# An antibody interface, one side chain at a time

The target is a carboxymuconolactone decarboxylase-like domain-containing protein.

Target sequence (residues unprefixed): MNKINPFMFLKQEAPEVSDAFNNLLSAIGTKGTLDDKTRQLIFIGIKSSQGDIPAVIGHVPMAKQAGATREEIRDTIIMTLAISGTQGVSSCLVPAMECFDNLS

Starting Fv (heavy H: and light L:, each numbered sequentially): VH: EVQLVQSGAEVKKPGESLKISCKGSGYFFWWMIMAWVRQMPGKGLEWMGMIILSSSRLRYSPSFQGQVTISADKSITTAYLQWSSLKASDTAMYYCARTGPGDPQALEYWGQGTLVTVSS VL: DIVMTQTPLSSPVTLGQPASISCRSSQSVELYPGYIQLSWLQQRPGQPPRLLIYKVSDRDSGVPDRFSGSGAGTDFTLKISRVEAEDVGVYYCMQNFDLRATFGGGTKVEIK

Structure prediction before any mutation:
Amino acid sequence: MNKINPFMFLKQEAPEVSDAFNNLLSAIGTKGTLDDKTRQLIFIGIKSSQGDIPAVIGHVPMAKQAGATREEIRDTIIMTLAISGTQGVSSCLVPAMECFDNLS
Amino acid sequence: EVQLVQSGAEVKKPGESLKISCKGSGYFFWWMIMAWVRQMPGKGLEWMGMIILSSSRLRYSPSFQGQVTISADKSITTAYLQWSSLKASDTAMYYCARTGPGDPQALEYWGQGTLVTVSS
Amino acid sequence: DIVMTQTPLSSPVTLGQPASISCRSSQSVELYPGYIQLSWLQQRPGQPPRLLIYKVSDRDSGVPDRFSGSGAGTDFTLKISRVEAEDVGVYYCMQNFDLRATFGGGTKVEIK
């Protein structure tokens, strides 16, 4: 992947859009009723459905740190079968469970 | 580009309190982690702990647990490192570092450092 | 905690010659096979650390291709194919496997 930071490029090309996007992300990150565990599980579900193995396994440690159990992570990924086809299970279930099991 | 700007150098006496800051700019993502790293004069790097900026969830190195407090502001742009009672052995350079969006475990961005000098 | 052991402590190198730095972890730093949370940092004299390599072998933006990382299991290597004057500094390996990072002791690269 090209290491040019696409979001810094966005800031150069469209600063008003970039500033609005940063404000949106800050508002999402600081607002709301969802606890840290719930947000990590939602992230894992969405990225699993996209088949994004690096994003999923990179967030398993944060989900566990936030109190997510092995079964909660498993079931989050399994739930994507009902929503977005087989990609989440076929790509991400085994890596996520093995990642969890490798953490101490 | 992402920039981490730390508060200025501090000269303190033993027993005094101190809070230093690290402010990020550029772009943000809600899973960003800010870490604090100590470098004692002439020594290597020591990871002190980290905070997930959006949730304030913390992890400390065992060597620093109970010795410092890491916190973040509500806007998720700034992390803090705080001592309630400084010791001469706290004399060091303190760096902040932040993860990038591509790898949540790699410390891609680094601040310029804050020199803390504690002497009687 | 995972102990990261670097060798050598000092690596004086003639300009244009290769340098090789070893890092050994006390246990696995894999999240999943092939996803190893091992980074290399460069600290030039008087400067903050800079990320060079992450995930064992991926170069960060702006890092010259003379820097390469490799390794598996618990043994990792940073190579500089042809040392240049700007490469003088201290190099650290870092693991952040389980959100509790540790650094190697550092290897000083200098021109002899």

None of these antibodies has been made or assayed, and all structures and outcomes are predictions.

## The heavy-chain loops and the light-chain flank

H:Ser55, in CDR-H2, rests against the target's Asp36 and hydrogen-bonds to it. What does the added methyl group of H:S55T do? Predicted binding stays about the same, so the starting antibody remains the working design. Threonine touches Asp36 without the hydrogen bond, while L:Leu99 gains contact with Gln65. That bond probably contributes little.

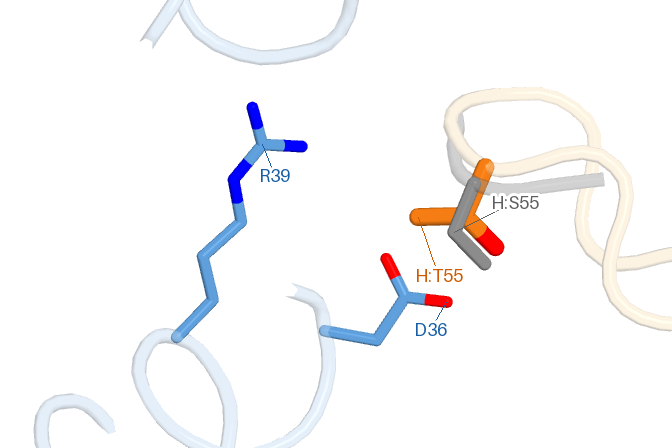
H:S55T near Asp36 and Arg39, with the old side chain gray, the new one orange and target residues blue. The close-ups each come from a single predicted structure, whose polar contacts are dashed; the text follows the consensus of the predictions, so the two can differ.

In CDR-H1, H:Tyr27 hydrogen-bonds to Asn5 and touches Phe7 and Met8, while in CDR-L1, L:Tyr32 lies on Val94, Pro95 and Glu98. How does H:Y27K/L:Y32Q fare? The modelled interaction gets weaker, and the antibody cannot be placed reliably. Flexible polar side chains may cover these surfaces less well than rings, but either mutation could be responsible.

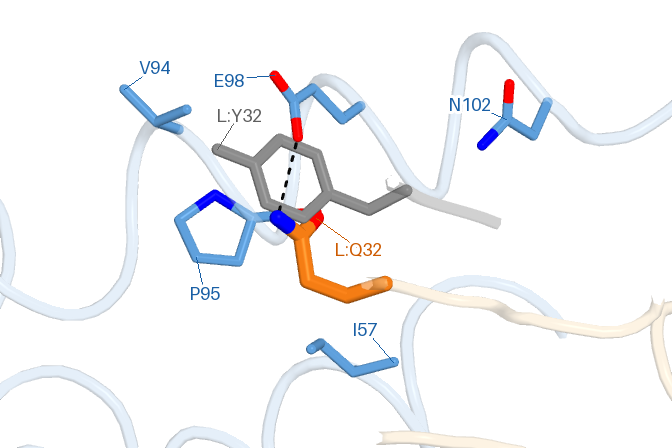
L:Y32Q near Val94, Pro95 and Glu98.

L:Phe97, in CDR-L3, leans on Leu103 near the target's C-terminus. What happens when L:F97S removes the ring? Predicted binding hardly changes, and the mutation is not kept. Serine only grazes Leu103; nearby, L:Tyr32 picks up Ile57 and L:Leu31 lets go of Pro61. This ring appears dispensable.

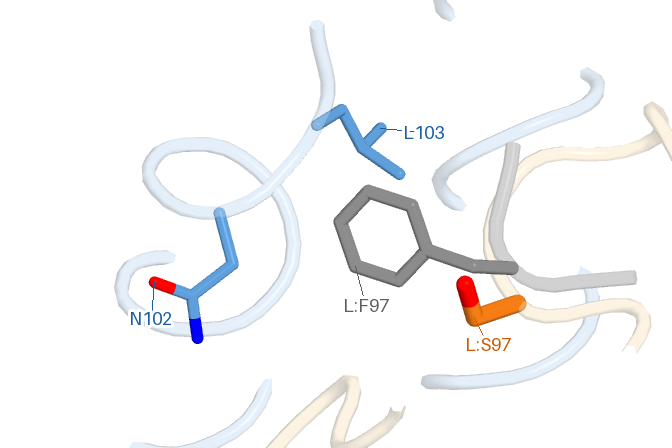
L:F97S beside Asn102 and Leu103.

L:Asp60, in CDR-L2, has no consistent partner on the target. Does making it hydrophobic with L:D60L matter? By the model, the variant is about as likely to bind, and the working design stands. Leucine merely brushes Asn2, presumably burying little surface. A new salt bridge from L:Asp58 to Lys3 and contact between L:Leu99 and Gln65 bring no evident benefit.

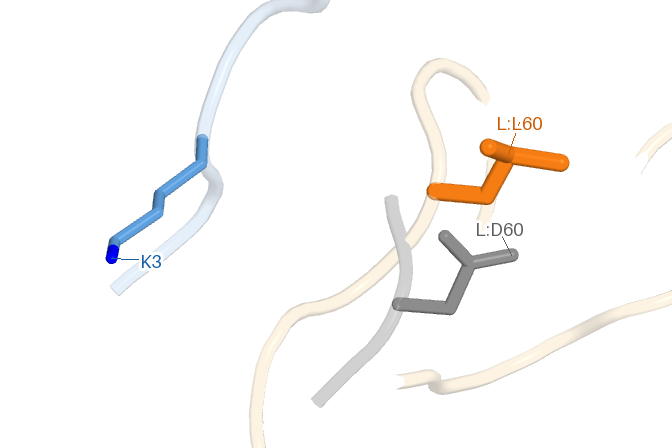
L:D60L with the target's Lys3.

H:Trp30, in CDR-H1, lies along a helix at Arg39, Gln40 and Phe43. What follows from H:W30N? Predicted binding is weaker. No dependable arrangement of the complex emerges, but a small amide is unlikely to span neighboring helical turns as the broad indole does.

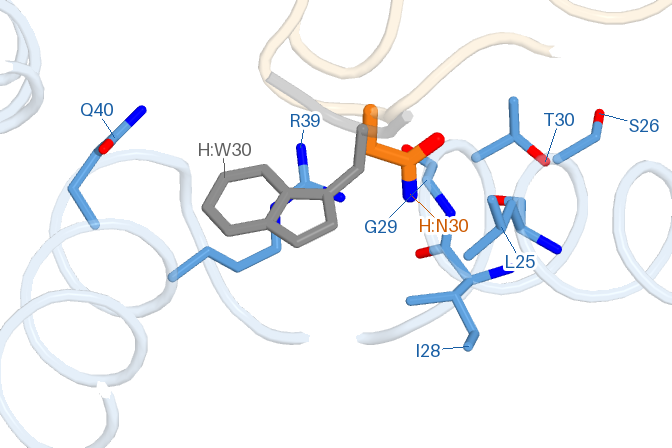
H:W30N overlaid on the working design's pose, near Gly29, Arg39 and Gln40.

## The CDR3 loops and the target's central and C-terminal helices

H:Gln105, in CDR-H3, hydrogen-bonds to the backbone of Gly58, and L:Asp98, in CDR-L3, touches Leu103 and hydrogen-bonds to Ser104. What if H:Q105F/L:D98L makes both nonpolar? The antibody is much less likely to bind, by the model, and its placement is uncertain. Neither new side chain can form those hydrogen bonds, though the trial cannot separate that loss from the change in shape, or one mutation from the other.

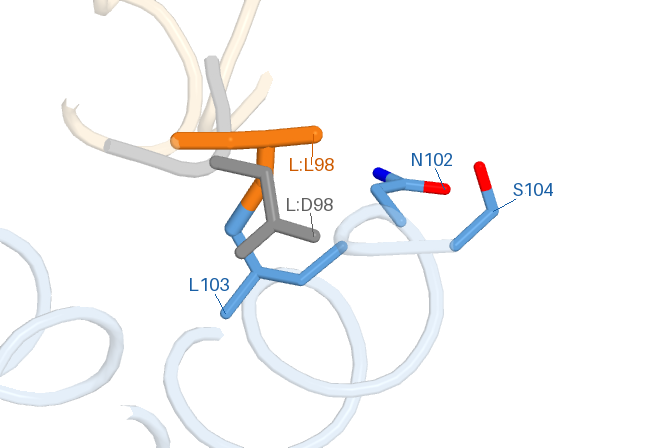
L:D98L beside Asn102, Leu103 and Ser104.

How does H:Q105L alone compare with the glutamine and its bond to Gly58? Predicted binding is much stronger, and this becomes the working design. Leucine makes only light contact with Gly58 and Met62, but the interface shifts around it. H:Pro104 moves from Met62 to His59, H:Ser54 bonds to Arg39 and L:Leu99 reaches Gln65, while H:Ser55 loses its bond to Asp36 and L:Leu31 leaves Pro61. Leucine may avoid the cost of stripping water from an amide beside a nonpolar surface; its own contacts do not explain so large a gain.

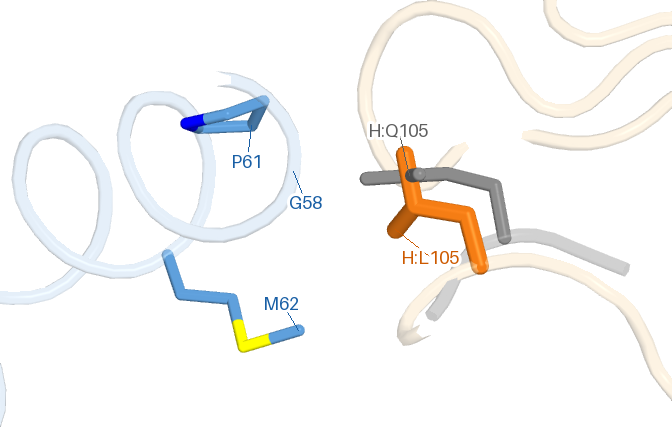
H:Q105L near Gly58, Pro61 and Met62.

L:Tyr32 still covers Val94, Pro95 and Glu98. What does a negative charge do here, in L:Y32E? The modelled interaction gets much weaker. Glutamate touches Ile57, Pro95 and Glu98, but leaves Val94 and brings its charge close to that of Glu98. Repulsion, added to the loss of the ring, is the likely cause.

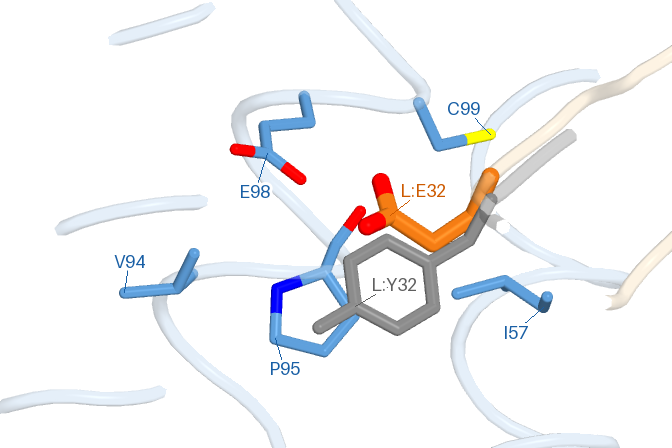
L:Y32E among Ile57, Val94, Pro95 and Glu98.

## CDR-H1 and CDR-H2, from Phe7 to Gln65

In CDR-H2, H:Ser55 touches Asp36, while H:Arg57 forms a salt bridge with it and rests on Gln65 and Ala66. Where does H:S55H/H:R57E lead? Predicted binding is far weaker, with no trustworthy geometry for the complex. Facing Asp36 with another acid is a plausible cause, although the bulkier histidine may contribute.

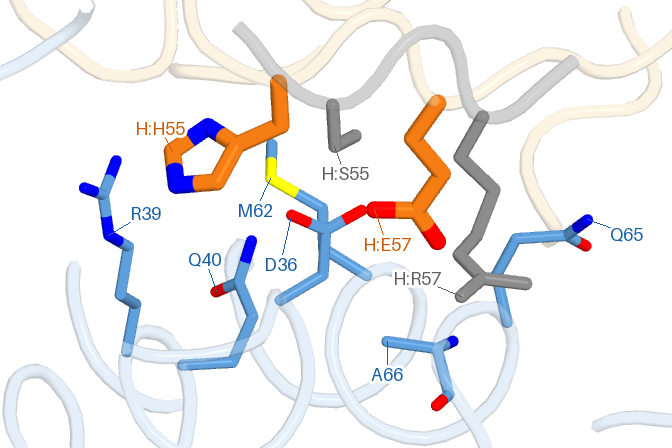
H:S55H/H:R57E near Asp36, Arg39, Gln65 and Ala66.

H:Phe29, in CDR-H1, sits against Phe7, Phe21 and Leu25. What comes of H:F29L, which keeps the position hydrophobic? By the model, binding becomes much less likely. Leucine retains only Leu25, and H:Tyr27 loses a hydrogen bond to the backbone of Phe7. This cluster seems to need the reach and flat face of a ring.

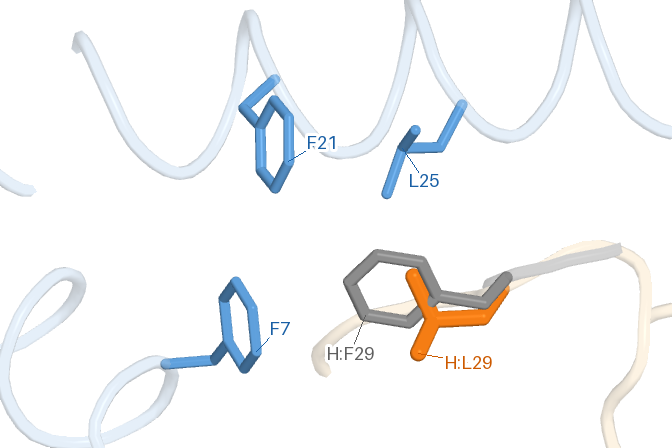
H:F29L with Phe7, Phe21 and Leu25.

In the working design, H:Tyr27 hydrogen-bonds to the backbones of Phe7 and Met8 and lies against Phe7 and Asn22. How does a smaller polar residue, H:Y27N, behave? The modelled interaction weakens. Asparagine bonds to Asn22 but gives up Phe7 and Met8, probably because it is too short to bridge the two stretches of the target.

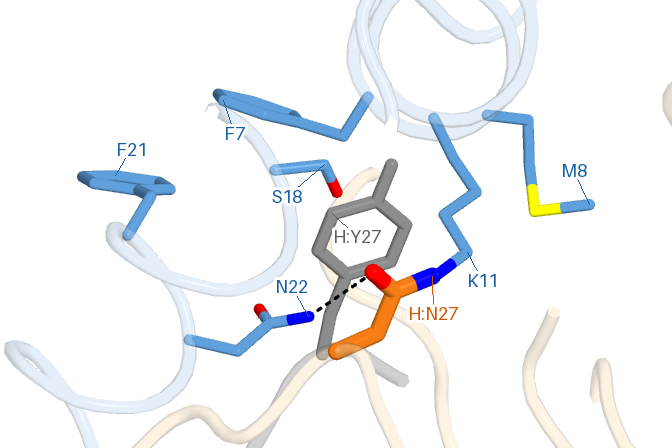
H:Y27N near Phe7, Met8 and Asn22.

H:Ser54 hydrogen-bonds to Arg39, and H:Leu58, further along CDR-H2, bonds to Gln65 through its backbone. What is the effect of H:S54G/H:L58T? Predicted binding is essentially unchanged, and the pair is set aside. Both new residues reach the same partners through their backbones, which may be why the side chains matter little.

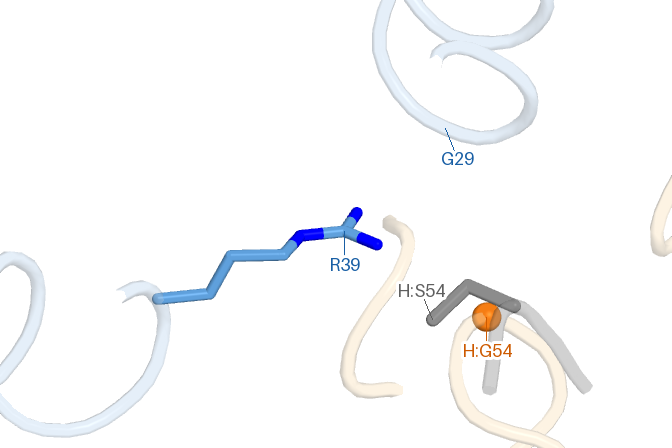
H:S54G near Gly29 and Arg39.

## CDR-H3 and the surrounding loops

H:Leu105 lightly touches Gly58 and Met62. What does the larger side chain of H:L105F bring? The variant is less likely to bind, by the model. Phenylalanine settles on Gly58 and Pro61, and some contacts form elsewhere, but H:Ile33 loses Met62, H:Phe29 loses Leu25 and H:Ser54 loses Arg39. The ring may gain its own contacts at the expense of the overall fit.

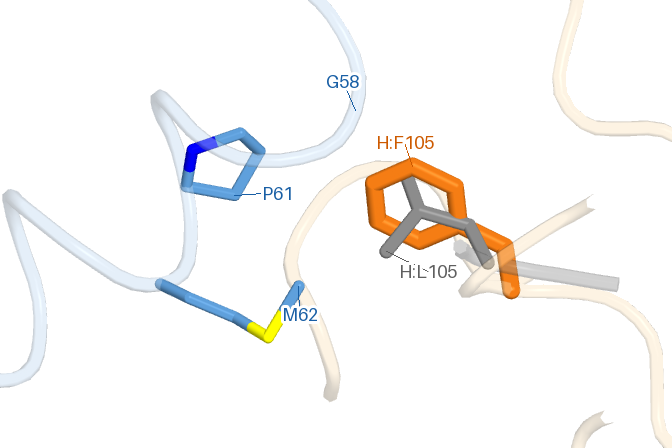
H:L105F near Gly58, Pro61 and Met62.

H:Tyr27 links Phe7 and Met8 with Asn22, and L:Tyr35, in CDR-L1, covers Ile53, Pro54 and Ile57. What if both become isoleucine, in H:Y27I/L:Y35I? Predicted binding is much weaker. H:Ile27 touches Phe7, Phe21 and Asn22 without the tyrosine's hydrogen bonds, and L:Ile35 keeps Ile53 and Ile57 but misses Pro54. Either loss could account for the result.

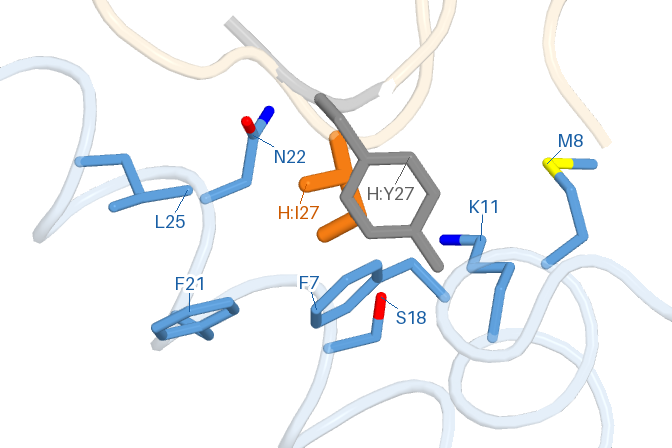
H:Y27I near Phe7, Phe21 and Asn22.

H:Leu58 has its backbone bond to Gln65, and H:Pro101, in CDR-H3, touches Phe7. How does H:L58T/H:P101E turn out? The modelled interaction gets stronger, and both mutations join the working design. Threonine preserves the bond to Gln65, while glutamate stays against Phe7 and adds a hydrogen bond to Asn5. Elsewhere, the backbone of H:Phe28 bonds to Asn22 and H:Ser54 releases Arg39. The bond to Asn5 is a reasonable explanation, but neither mutation is tried alone.

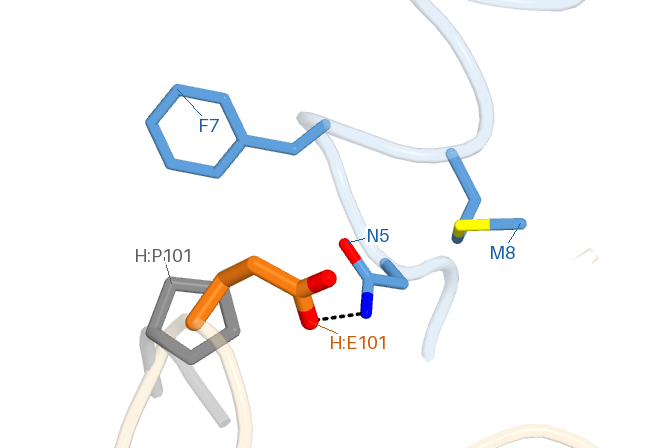
H:P101E beside Asn5, Phe7 and Met8.

With H:Phe28 bonded to Asn22 through its backbone and H:Ser55 against Asp36, what does H:F28Y/H:S55R do? It leaves the antibody much less likely to bind, by the model. Tyrosine loses the Asn22 bond and only skims Leu25. Arginine touches Asp36 and bonds to the backbone of Lys31, but also approaches the positive Arg39. Repulsion there may outweigh attraction to Asp36, though the tyrosine could share the blame.

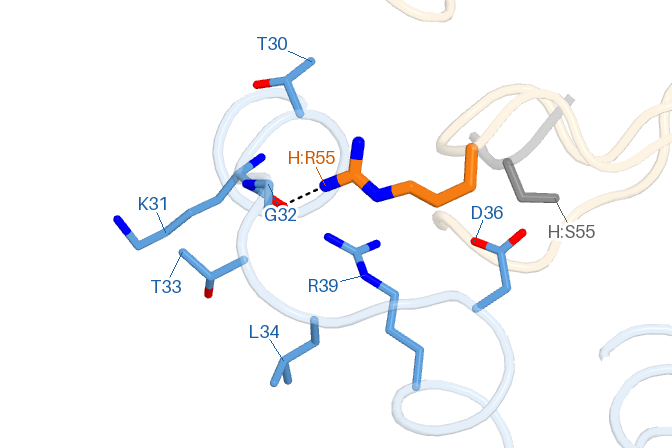
H:S55R near Lys31, Asp36 and Arg39.

H:Phe29 still meets Phe7, Phe21 and Leu25. How does H:F29L fare now that H:Thr58 and H:Glu101 are present? Once more, predicted binding is far weaker. Leucine scarcely reaches Leu25, and H:Tyr27 loses its contact with Phe21 and its hydrogen bonds to Ser18 and the Phe7 backbone. Both trials of this mutation suggest that the phenylalanine also helps position the tyrosine.

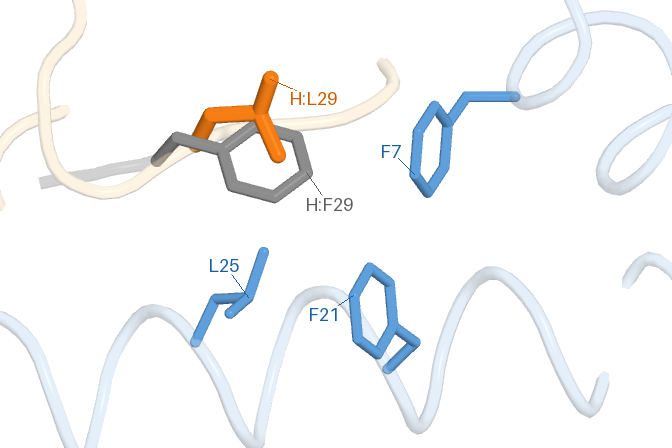
H:F29L beside Phe7, Phe21 and Leu25.

## The whole interface

The best design carries H:L58T/H:P101E/H:Q105L. Its predicted binding is much stronger than the starting antibody's, with moderate confidence in the modelled interface.

Final sequence: VH: EVQLVQSGAEVKKPGESLKISCKGSGYFFWWMIMAWVRQMPGKGLEWMGMIILSSSRTRYSPSFQGQVTISADKSITTAYLQWSSLKASDTAMYYCARTGEGDPLALEYWGQGTLVTVSS VL: DIVMTQTPLSSPVTLGQPASISCRSSQSVELYPGYIQLSWLQQRPGQPPRLLIYKVSDRDSGVPDRFSGSGAGTDFTLKISRVEAEDVGVYYCMQNFDLRATFGGGTKVEIK

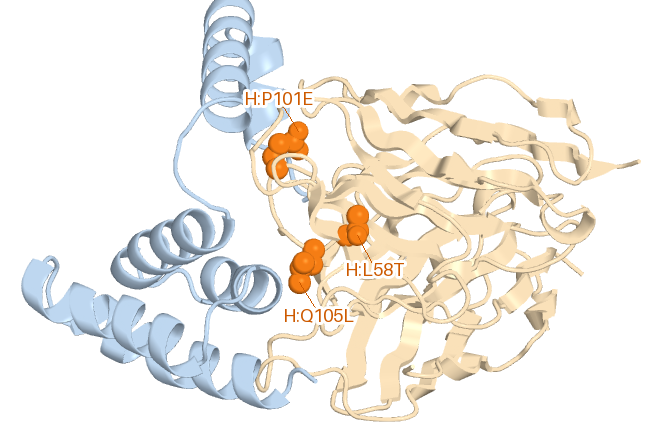
The final complex, with the target pale blue, the antibody pale orange and the side chains that differ from the start as orange spheres.

The predictions favor an aromatic CDR-H1: H:Tyr27 for both packing and hydrogen bonds, H:Phe29 against Phe7, Phe21 and Leu25, and H:Trp30 along Arg39, Gln40 and Phe43. On the light chain they favor L:Tyr32 over an acid beside Glu98. Near Gly58, the medium-sized, nonpolar H:Leu105 does better than glutamine or phenylalanine.

Evidence from paired mutations is less certain, but supports H:Arg57 opposite Asp36, L:Tyr35 over Pro54, and H:Glu101 as a hydrogen-bond partner for Asn5, alongside H:Thr58. H:Ser54, L:Asp60 and L:Phe97 appear tolerant of change, and H:Ser55 accepts threonine. For stronger predicted binding, avoid shrinking the CDR-H1 rings, adding bulk at H:Leu105, or placing like charges beside Glu98 and, more tentatively, Asp36 or Arg39.